# Residue replacements in a nanobody against an Enterobacteriaceae metal-binding protein

The target, a metal-binding protein from Enterobacteriaceae: MKTGPLNESELEWLDDILTKYNTDHAILDVAELDGLLTAVLSSPQEIEPEQWLVAVWGGADYVPRWASEKEMTRFMNLAFSTYGRYRRASERIPGAV

The starting nanobody, numbered sequentially along its chain: EVQLAESGGGLVEPGGSLRLSCAASGRTSSILIMGWGRQAPGKQRELVATIMPGGISNYVDSVKGRFTISRDNAKNTVYLQMNSLKPEDTAVYYCNALSEKNPYYVESSWGQGTQVTVSS

Backbone model:
């Protein structure tokens, strides 16, 4: 069960995936993913997961053709682990943007 | 705790069509992505198509243009329309749901599978 911050191996794998499916429209690395998720959680409007997942890739046309279910599942797991950690921190400061 | 029930498999001639259905039950509100995988004899299971709640879909290259995934959110049901079927499409097709178990963990669930056979 994934709890807590991503470890070095998980971050490296996530960077590798972002490189593997990279386009001129996609985020470049984990640092940009963190920035994106921070912005999503700071938004006064609720951003649905589909919206920020599409934004990772730069639009619906750039969502990866995943090579395997395992690859897709691991990416989703690591991205949602990061999102959930930030969401929990946001809930400790009610009304924060 | 998401349960998936596939139907619609069968025997069809090359060039024919089949429509698969997958009904989800249980904690369906936690579902993030639904999709289809397939496993041919002696091969590993491979992803075929995925669809998000808003209808954004993706396909592996081998089925693009021939297969269409669609979703009825009210029924928690996903469909795979398979056209221009080829012998290499012969496989057990499995429904897949990727769901949020908690804010930190995403869980993958698979159905029992439905056989698709493309043969003259």

Every structure and every effect on binding described here comes from computational prediction rather than laboratory measurement.

## Design 1: G54S, N58H, Y104H

In the G54S, N58H, Y104H variant, predicted recognition of the target is about equal to that of the starting nanobody. In CDR2, S54 keeps the glycine's backbone hydrogen bond to target E50 and adds a side-chain bond. H58 trades bonds to the backbone of target V63 and P64 for one to A60. In CDR3, H104 still bonds to target R88 but loses contact with R85. Gains and losses may cancel, and the starting nanobody remains the current lead.

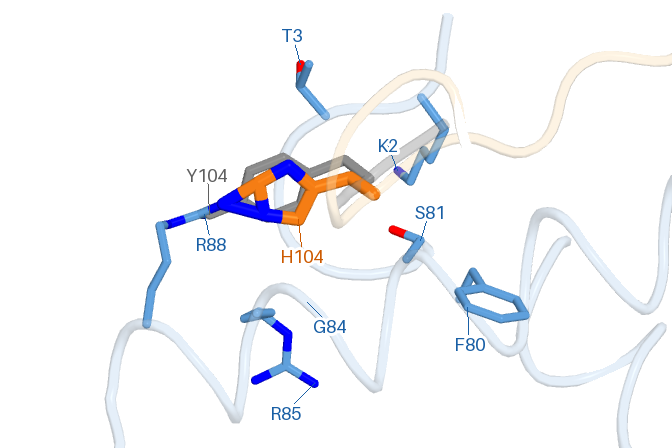
Y104H near target G84, R85 and R88, with the old side chain in gray, the new one in orange and target residues in blue. Dashes in these pictures mark polar contacts in a single prediction; the discussion ignores those that don't recur across predictions.

## Design 2: L32I, E100S, Y104W

The model says L32I, E100S and Y104W leave the interface about as strong as before. I32 in CDR1 rests against target F80 just as leucine does, while S100 in CDR3 gives up only a faint contact there. W104 loses the hydrogen bond to target R88 but reaches M1 and S81, perhaps compensating with its broader ring. None of these is kept.

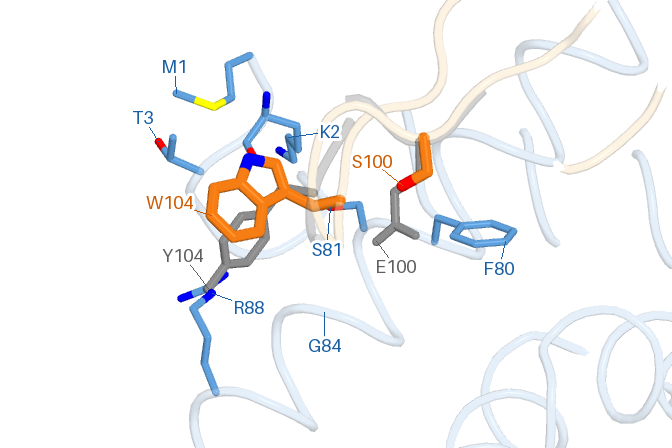
Y104W and E100S beside target M1, F80, S81 and R88.

## Design 3: I33M, G54S, L98I

Here is how the I33M, G54S, L98I variant fares: it is predicted to bind better. M33 in CDR1 shifts from target M76 to M72, and I98 in CDR3 adds M72 to the leucine's contacts with T73 and M76. S54 again offers its hydroxyl to target E50.

Methionines make a pliable nonpolar surface, so a closer fit there is a plausible source of the gain, though no replacement is tested alone. This design becomes the current lead, carrying all three forward.

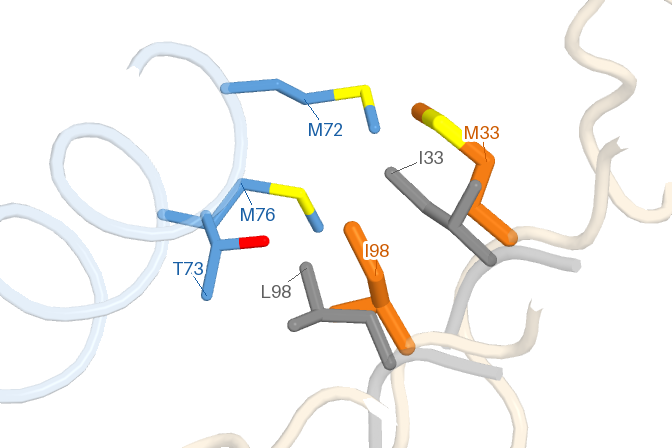
L98I and I33M beside target M72, T73 and M76.

## Design 4: S54W, P103V, Y105K

With S54W, P103V and Y105K, predicted binding deteriorates sharply, and the model cannot place the nanobody reliably. Tryptophan removes the hydroxyl that bonds to target E50. In CDR3, valine frees the backbone at a proline that grazes target F80 and G84, and lysine replaces a ring lying against N77. Without a dependable structure, the cause stays open.

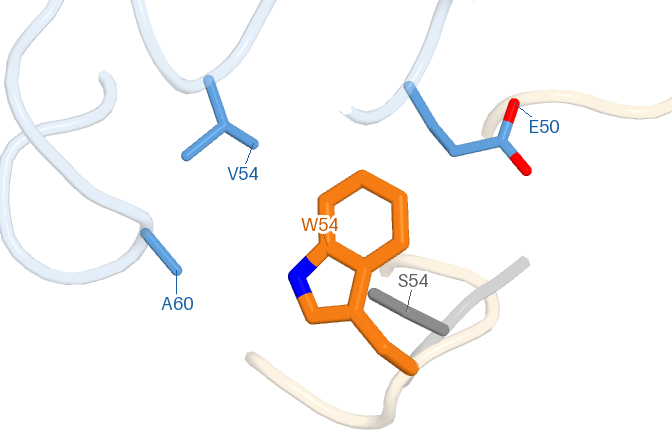
S54W with target E50, V54 and A60.

## Design 5: P53R, E100L, Y104D

In the P53R, E100L, Y104D variant, recognition is expected to match the current lead. R53 in CDR2 gains a backbone hydrogen bond to target E50, and L100 touches F80 as glutamate does. D104 exchanges the tyrosine's broad contact with target G84, R85 and R88 for a salt bridge to R88. Charge pairing may make up for lost surface, but the lead is unchanged.

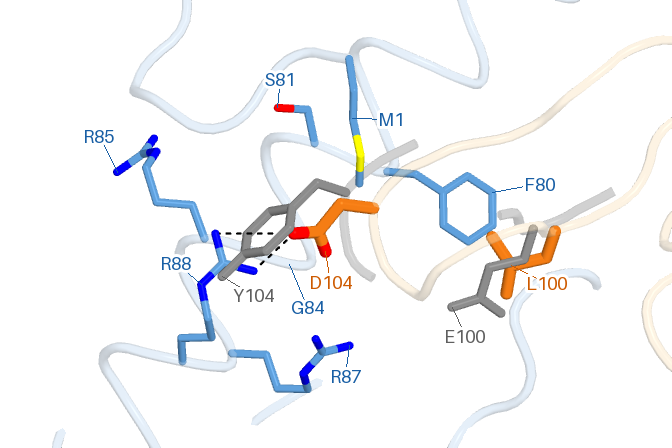
Y104D and E100L near target F80, G84, R85 and R88.

## Design 6: S54K, Y105P, V106P

According to the model, S54K, Y105P and V106P weaken the interface greatly, leaving no trustworthy arrangement of the complex. In the current lead, V106 in CDR3 sits against target M76, N77 and F80 and forms a backbone hydrogen bond to N77. Proline has no amide hydrogen to donate, and consecutive prolines could distort the loop. Losing the serine hydroxyl at target E50 may also contribute.

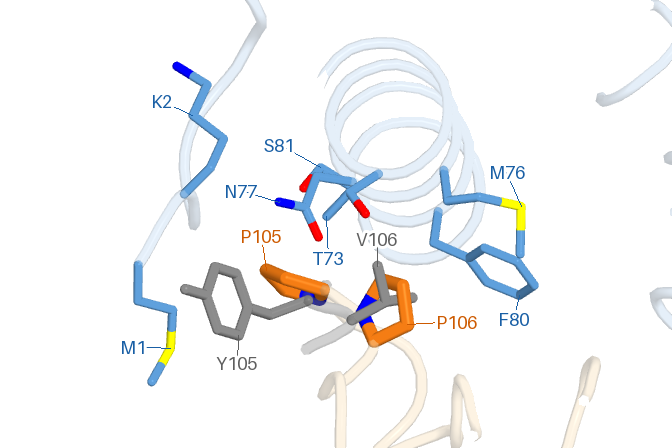
V106P and Y105P with target M76, N77 and F80.

## Design 7: E100L, N102I, V106L

The E100L, N102I, V106L variant is predicted to bind worse. L100 keeps its contact with target F80, but I102 loses the asparagine's contact with M1. L106 meets the same target residues as valine, without the backbone bond to N77. Binder S108 also loses its bond to target E69, although Y104 gains one to R87. E100L appears in an earlier tie, so suspicion falls more on the other replacements, which may shift CDR3.

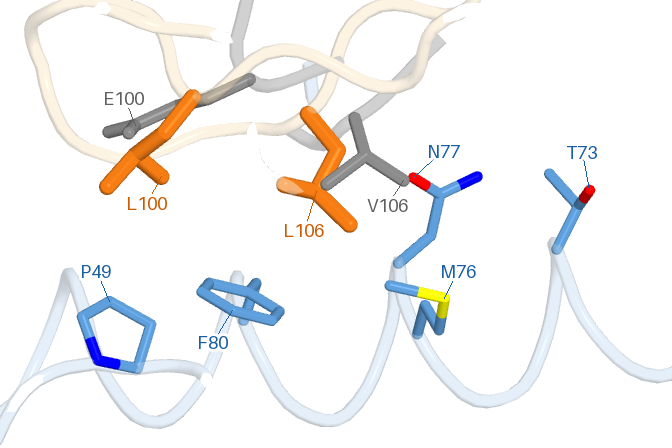
V106L and E100L beside target M76, N77 and F80.

## Design 8: I56L, Y105F, S108H

For I56L, Y105F and S108H, computed binding falls far below the current lead, with no reliable binding position. The replacements look modest. Leucine rebranches a CDR2 side chain touching target A60, phenylalanine drops a hydroxyl near N77, and histidine replaces the small serine bonded to E69. Any of them could be responsible.

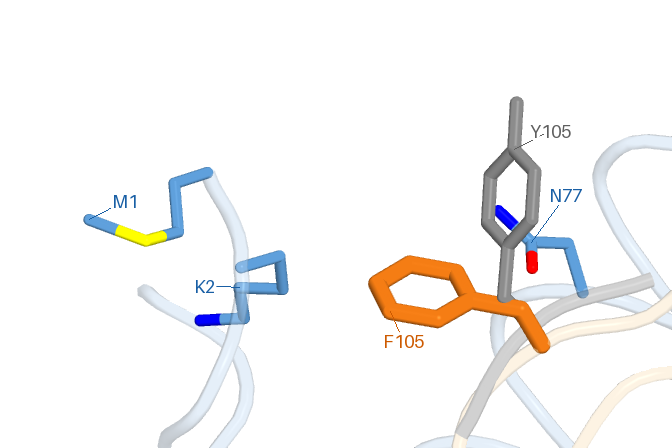
Y105F with target M1, K2 and N77.

## Design 9: P53N, N58Y

In the P53N, N58Y variant, modelled recognition is poorer than in the current lead. N53 stays as marginal to target E50 as proline is. N58 lies against target R65, whereas Y58 only brushes P64, suggesting that the large ring fits this target loop poorly. Binder L32 and N102 also lose their respective contacts with target M76 and M1.

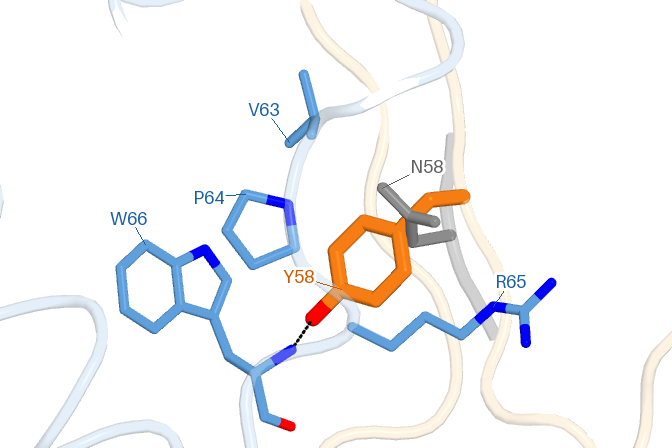
N58Y beside target V63, P64 and R65.

## Design 10: S54T, P103G, Y105L

The model says S54T, P103G and Y105L severely weaken the interface, and it settles on no convincing complex. Threonine keeps a hydroxyl for target E50 but adds a methyl group, glycine loosens CDR3, and leucine removes the ring beside target N77. Positions 54 and 105 again change together, so their effects cannot be separated.

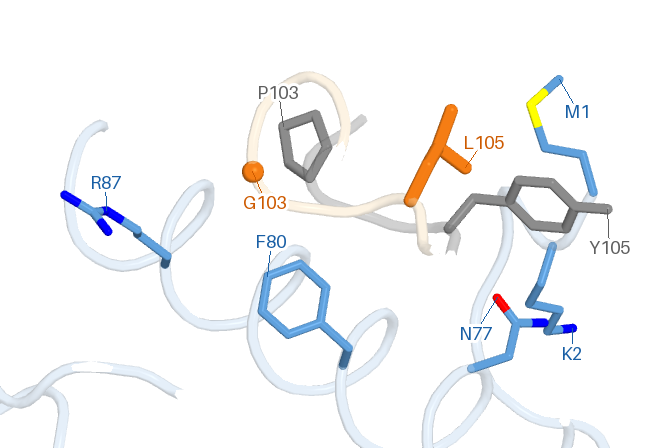
Y105L and P103G with target N77, F80 and R87.

## Design 11: P53F, S54R, I56L

With P53F, S54R and I56L, the nanobody is expected to bind worse. F53 only skims target E50, and L56 keeps the contact with A60. R54 gains a salt bridge to target E48 but gives up the serine's side-chain bond to E50, while binder M52 loses contact with target V54. An exposed salt bridge may be a poor substitute for a short, well-placed hydrogen bond.

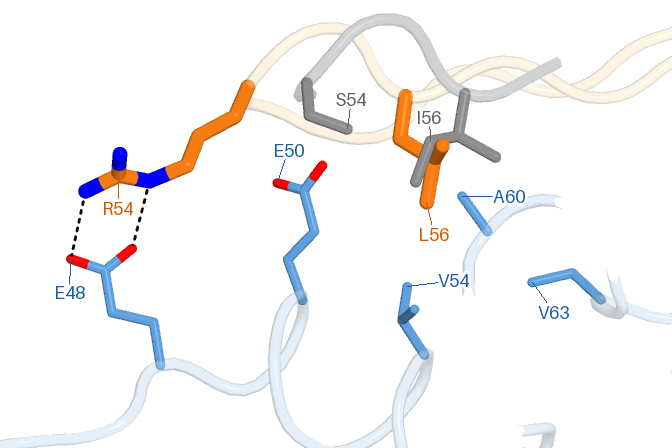
I56L and S54R near target E48, E50, V54 and A60.

## Design 12: Y59S, N96F, P103L

With Y59S, N96F and P103L, predicted binding improves over the current lead. S59 in CDR2 turns a glancing contact with target R65 into a backbone hydrogen bond. F96 in CDR3 lies against target M72, which asparagine hardly reaches, and L103 meets R87. Binder M33 and I56 gain target M76 and V54 respectively, while N102 loses M1 and Y105 loses N77.

Aromatic rings pair well with methionine, and leucine can lie along an arginine's nonpolar stem, so both may help. All three replacements enter the new lead.

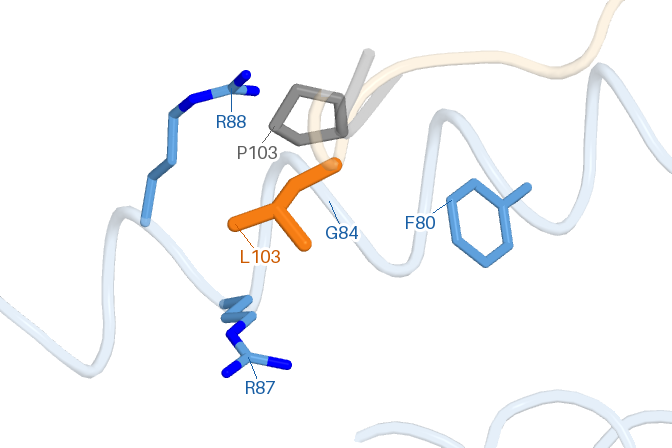
P103L beside target F80, G84, R87 and R88.

## Design 13: L32I, M33F, N102D

In the L32I, M33F, N102D variant, predicted recognition declines. I32 keeps target P49 and M76 and adds F80, F33 still meets M72 and M76, and neither residue at 102 holds a steady contact. Binder I56 loses target V54, but the contacts otherwise do little to explain the result. A rigid ring at 33 may be harder to accommodate than a flexible chain.

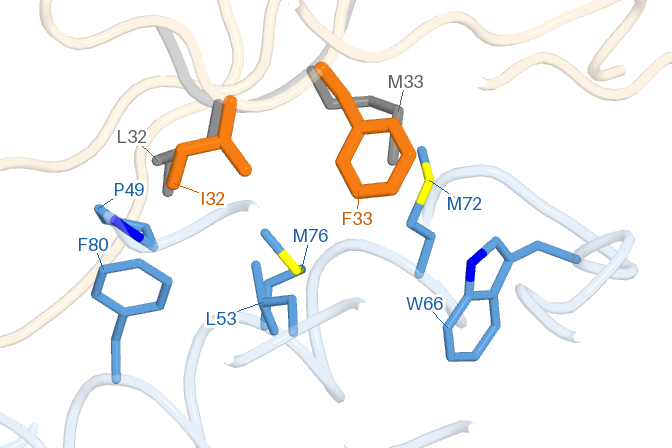
L32I and M33F near target P49, M72, M76 and F80.

## Design 14: P53F, F96M, Y105R

The model finds that P53F, F96M and Y105R weaken the interface. F53 gains a backbone bond to target E50, but M96 only grazes M72, where phenylalanine sits firmly. R105 trades the tyrosine's hold on target M1 for faint contacts, and binder M33 loses target M76. Looser nonpolar contact probably outweighs the new bond.

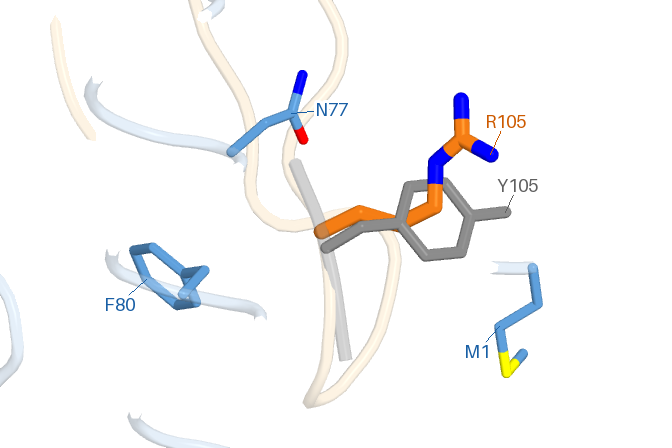
Y105R with target M1, N77 and F80.

## Design 15: M52H, S59K, Y104Q

The M52H, S59K, Y104Q variant is predicted to bind far worse. H52 in CDR2 keeps the contacts with target E50 and V54 and bonds to the E50 backbone, but binder S54 loses its bonds to that glutamate. K59 loses the backbone bond to target R65 and puts a like charge near it. Q104 retains only a weak touch on target R88. Weakening these separate anchors together could explain the large drop.

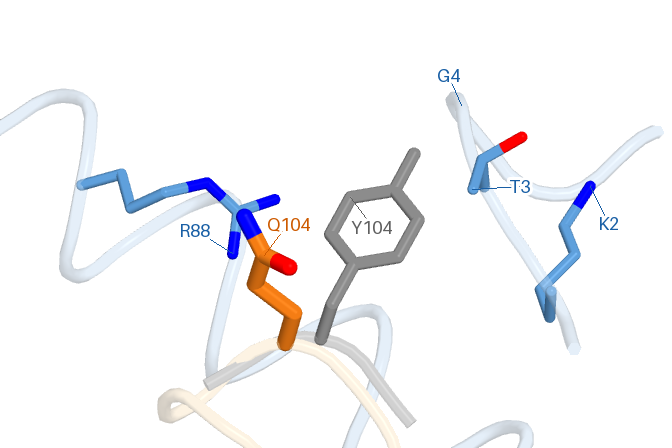
Y104Q near target K2, T3 and R88.

## Design 16: M33Y, I98W, Y105W

With M33Y, I98W and Y105W, computed binding deteriorates steeply. Y33 and W105 keep their predecessors' partners, while W98 gains target E69, M72 and a hydrogen bond to T73 but leaves M76. Elsewhere, binder L32, I56 and S59 lose their respective links to target M76, V54 and R65. Large rings at the center may push the surrounding loops out of place.

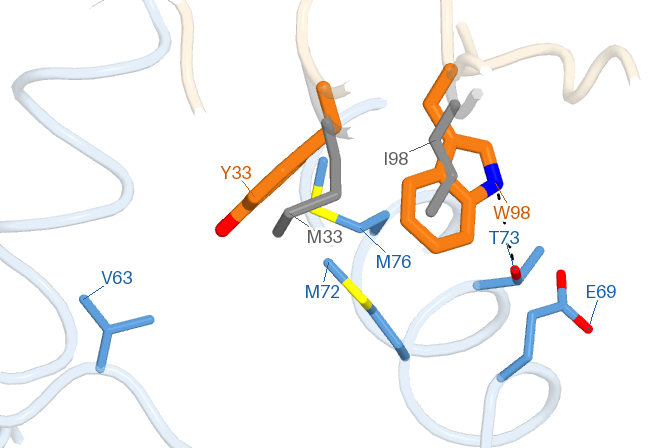
I98W and M33Y beside target E69, M72, T73 and M76.

## Design 17: P53A, N58G

In the P53A, N58G variant, recognition is predicted to be poorer. A53 gains a backbone bond to target E50. In the current lead, N58 bonds to the backbone of target V63 and P64 and touches R65, and glycine does none of this. Neighboring S59 also loses its bond to target R65, suggesting that asparagine helps hold this stretch in position.

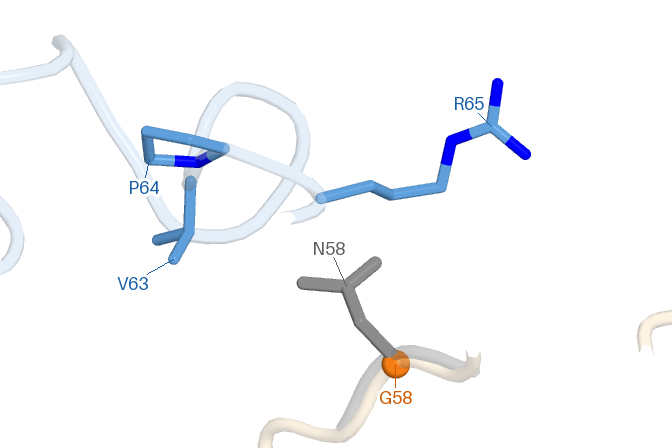
N58G with target V63, P64 and R65.

## Design 18: M33V, Y104D

The model says M33V and Y104D strengthen the interface. The compact V33 keeps both target M72 and M76. Where tyrosine only leans on target R88, D104 forms salt bridges with R87 and R88 and a backbone hydrogen bond with S81. Binder N102 gains a backbone bond to target R87, while L32 loses P49.

Y104D is also part of the tie in design 5, where it pairs with target R88 alone. The intervening P103L may position it better, although M33V could equally contribute. Both replacements are kept.

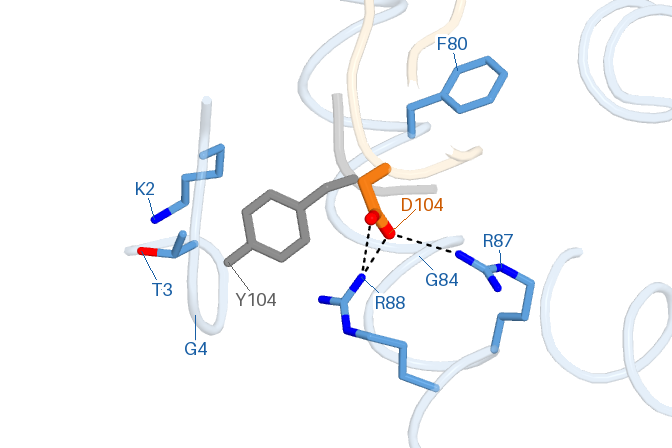
Y104D near target G84, R87 and R88.

## The final design

Design 18 is the best overall and is predicted to bind far better than the starting nanobody, from which it differs by I33V, G54S, Y59S, N96F, L98I, P103L and Y104D.

Its sequence is: EVQLAESGGGLVEPGGSLRLSCAASGRTSSILVMGWGRQAPGKQRELVATIMPSGISNSVDSVKGRFTISRDNAKNTVYLQMNSLKPEDTAVYYCFAISEKNLDYVESSWGQGTQVTVSS

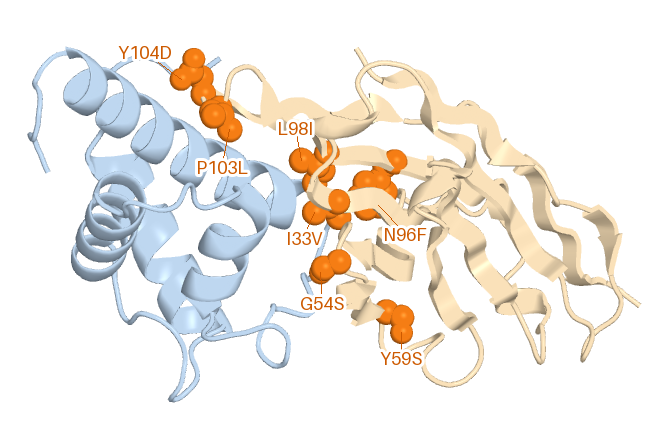
The final complex, with the target in pale blue, the binder in pale orange and side chains that differ from the start as orange spheres.

## What the predictions favor against this target

At the center, the predictions favor nonpolar side chains fitted to target M72, M76 and F80: aliphatic residues at binder 32, 33, 98 and 106, with phenylalanine at 96. Along CDR2, they favor M52 and I56 against target V54, a small hydroxyl at 54 for target E50, and N58 and S59 bonding to the target's V63 to R65 loop. Binder D61 pairs with target R65, and S108 bonds to E69. At the CDR3 tip, leucine at 103 and aspartate at 104 suit target R87 and R88.

The predictions argue against aromatic bulk at binder 33 and 98, glycine or tyrosine at 58, and disturbing the backbone bond at 106. Every design that replaces S54 or Y105 also scores worse, so both are best retained. Since replacements always come in groups, these preferences are inferences, and a new contact is worth judging by what its neighbors lose.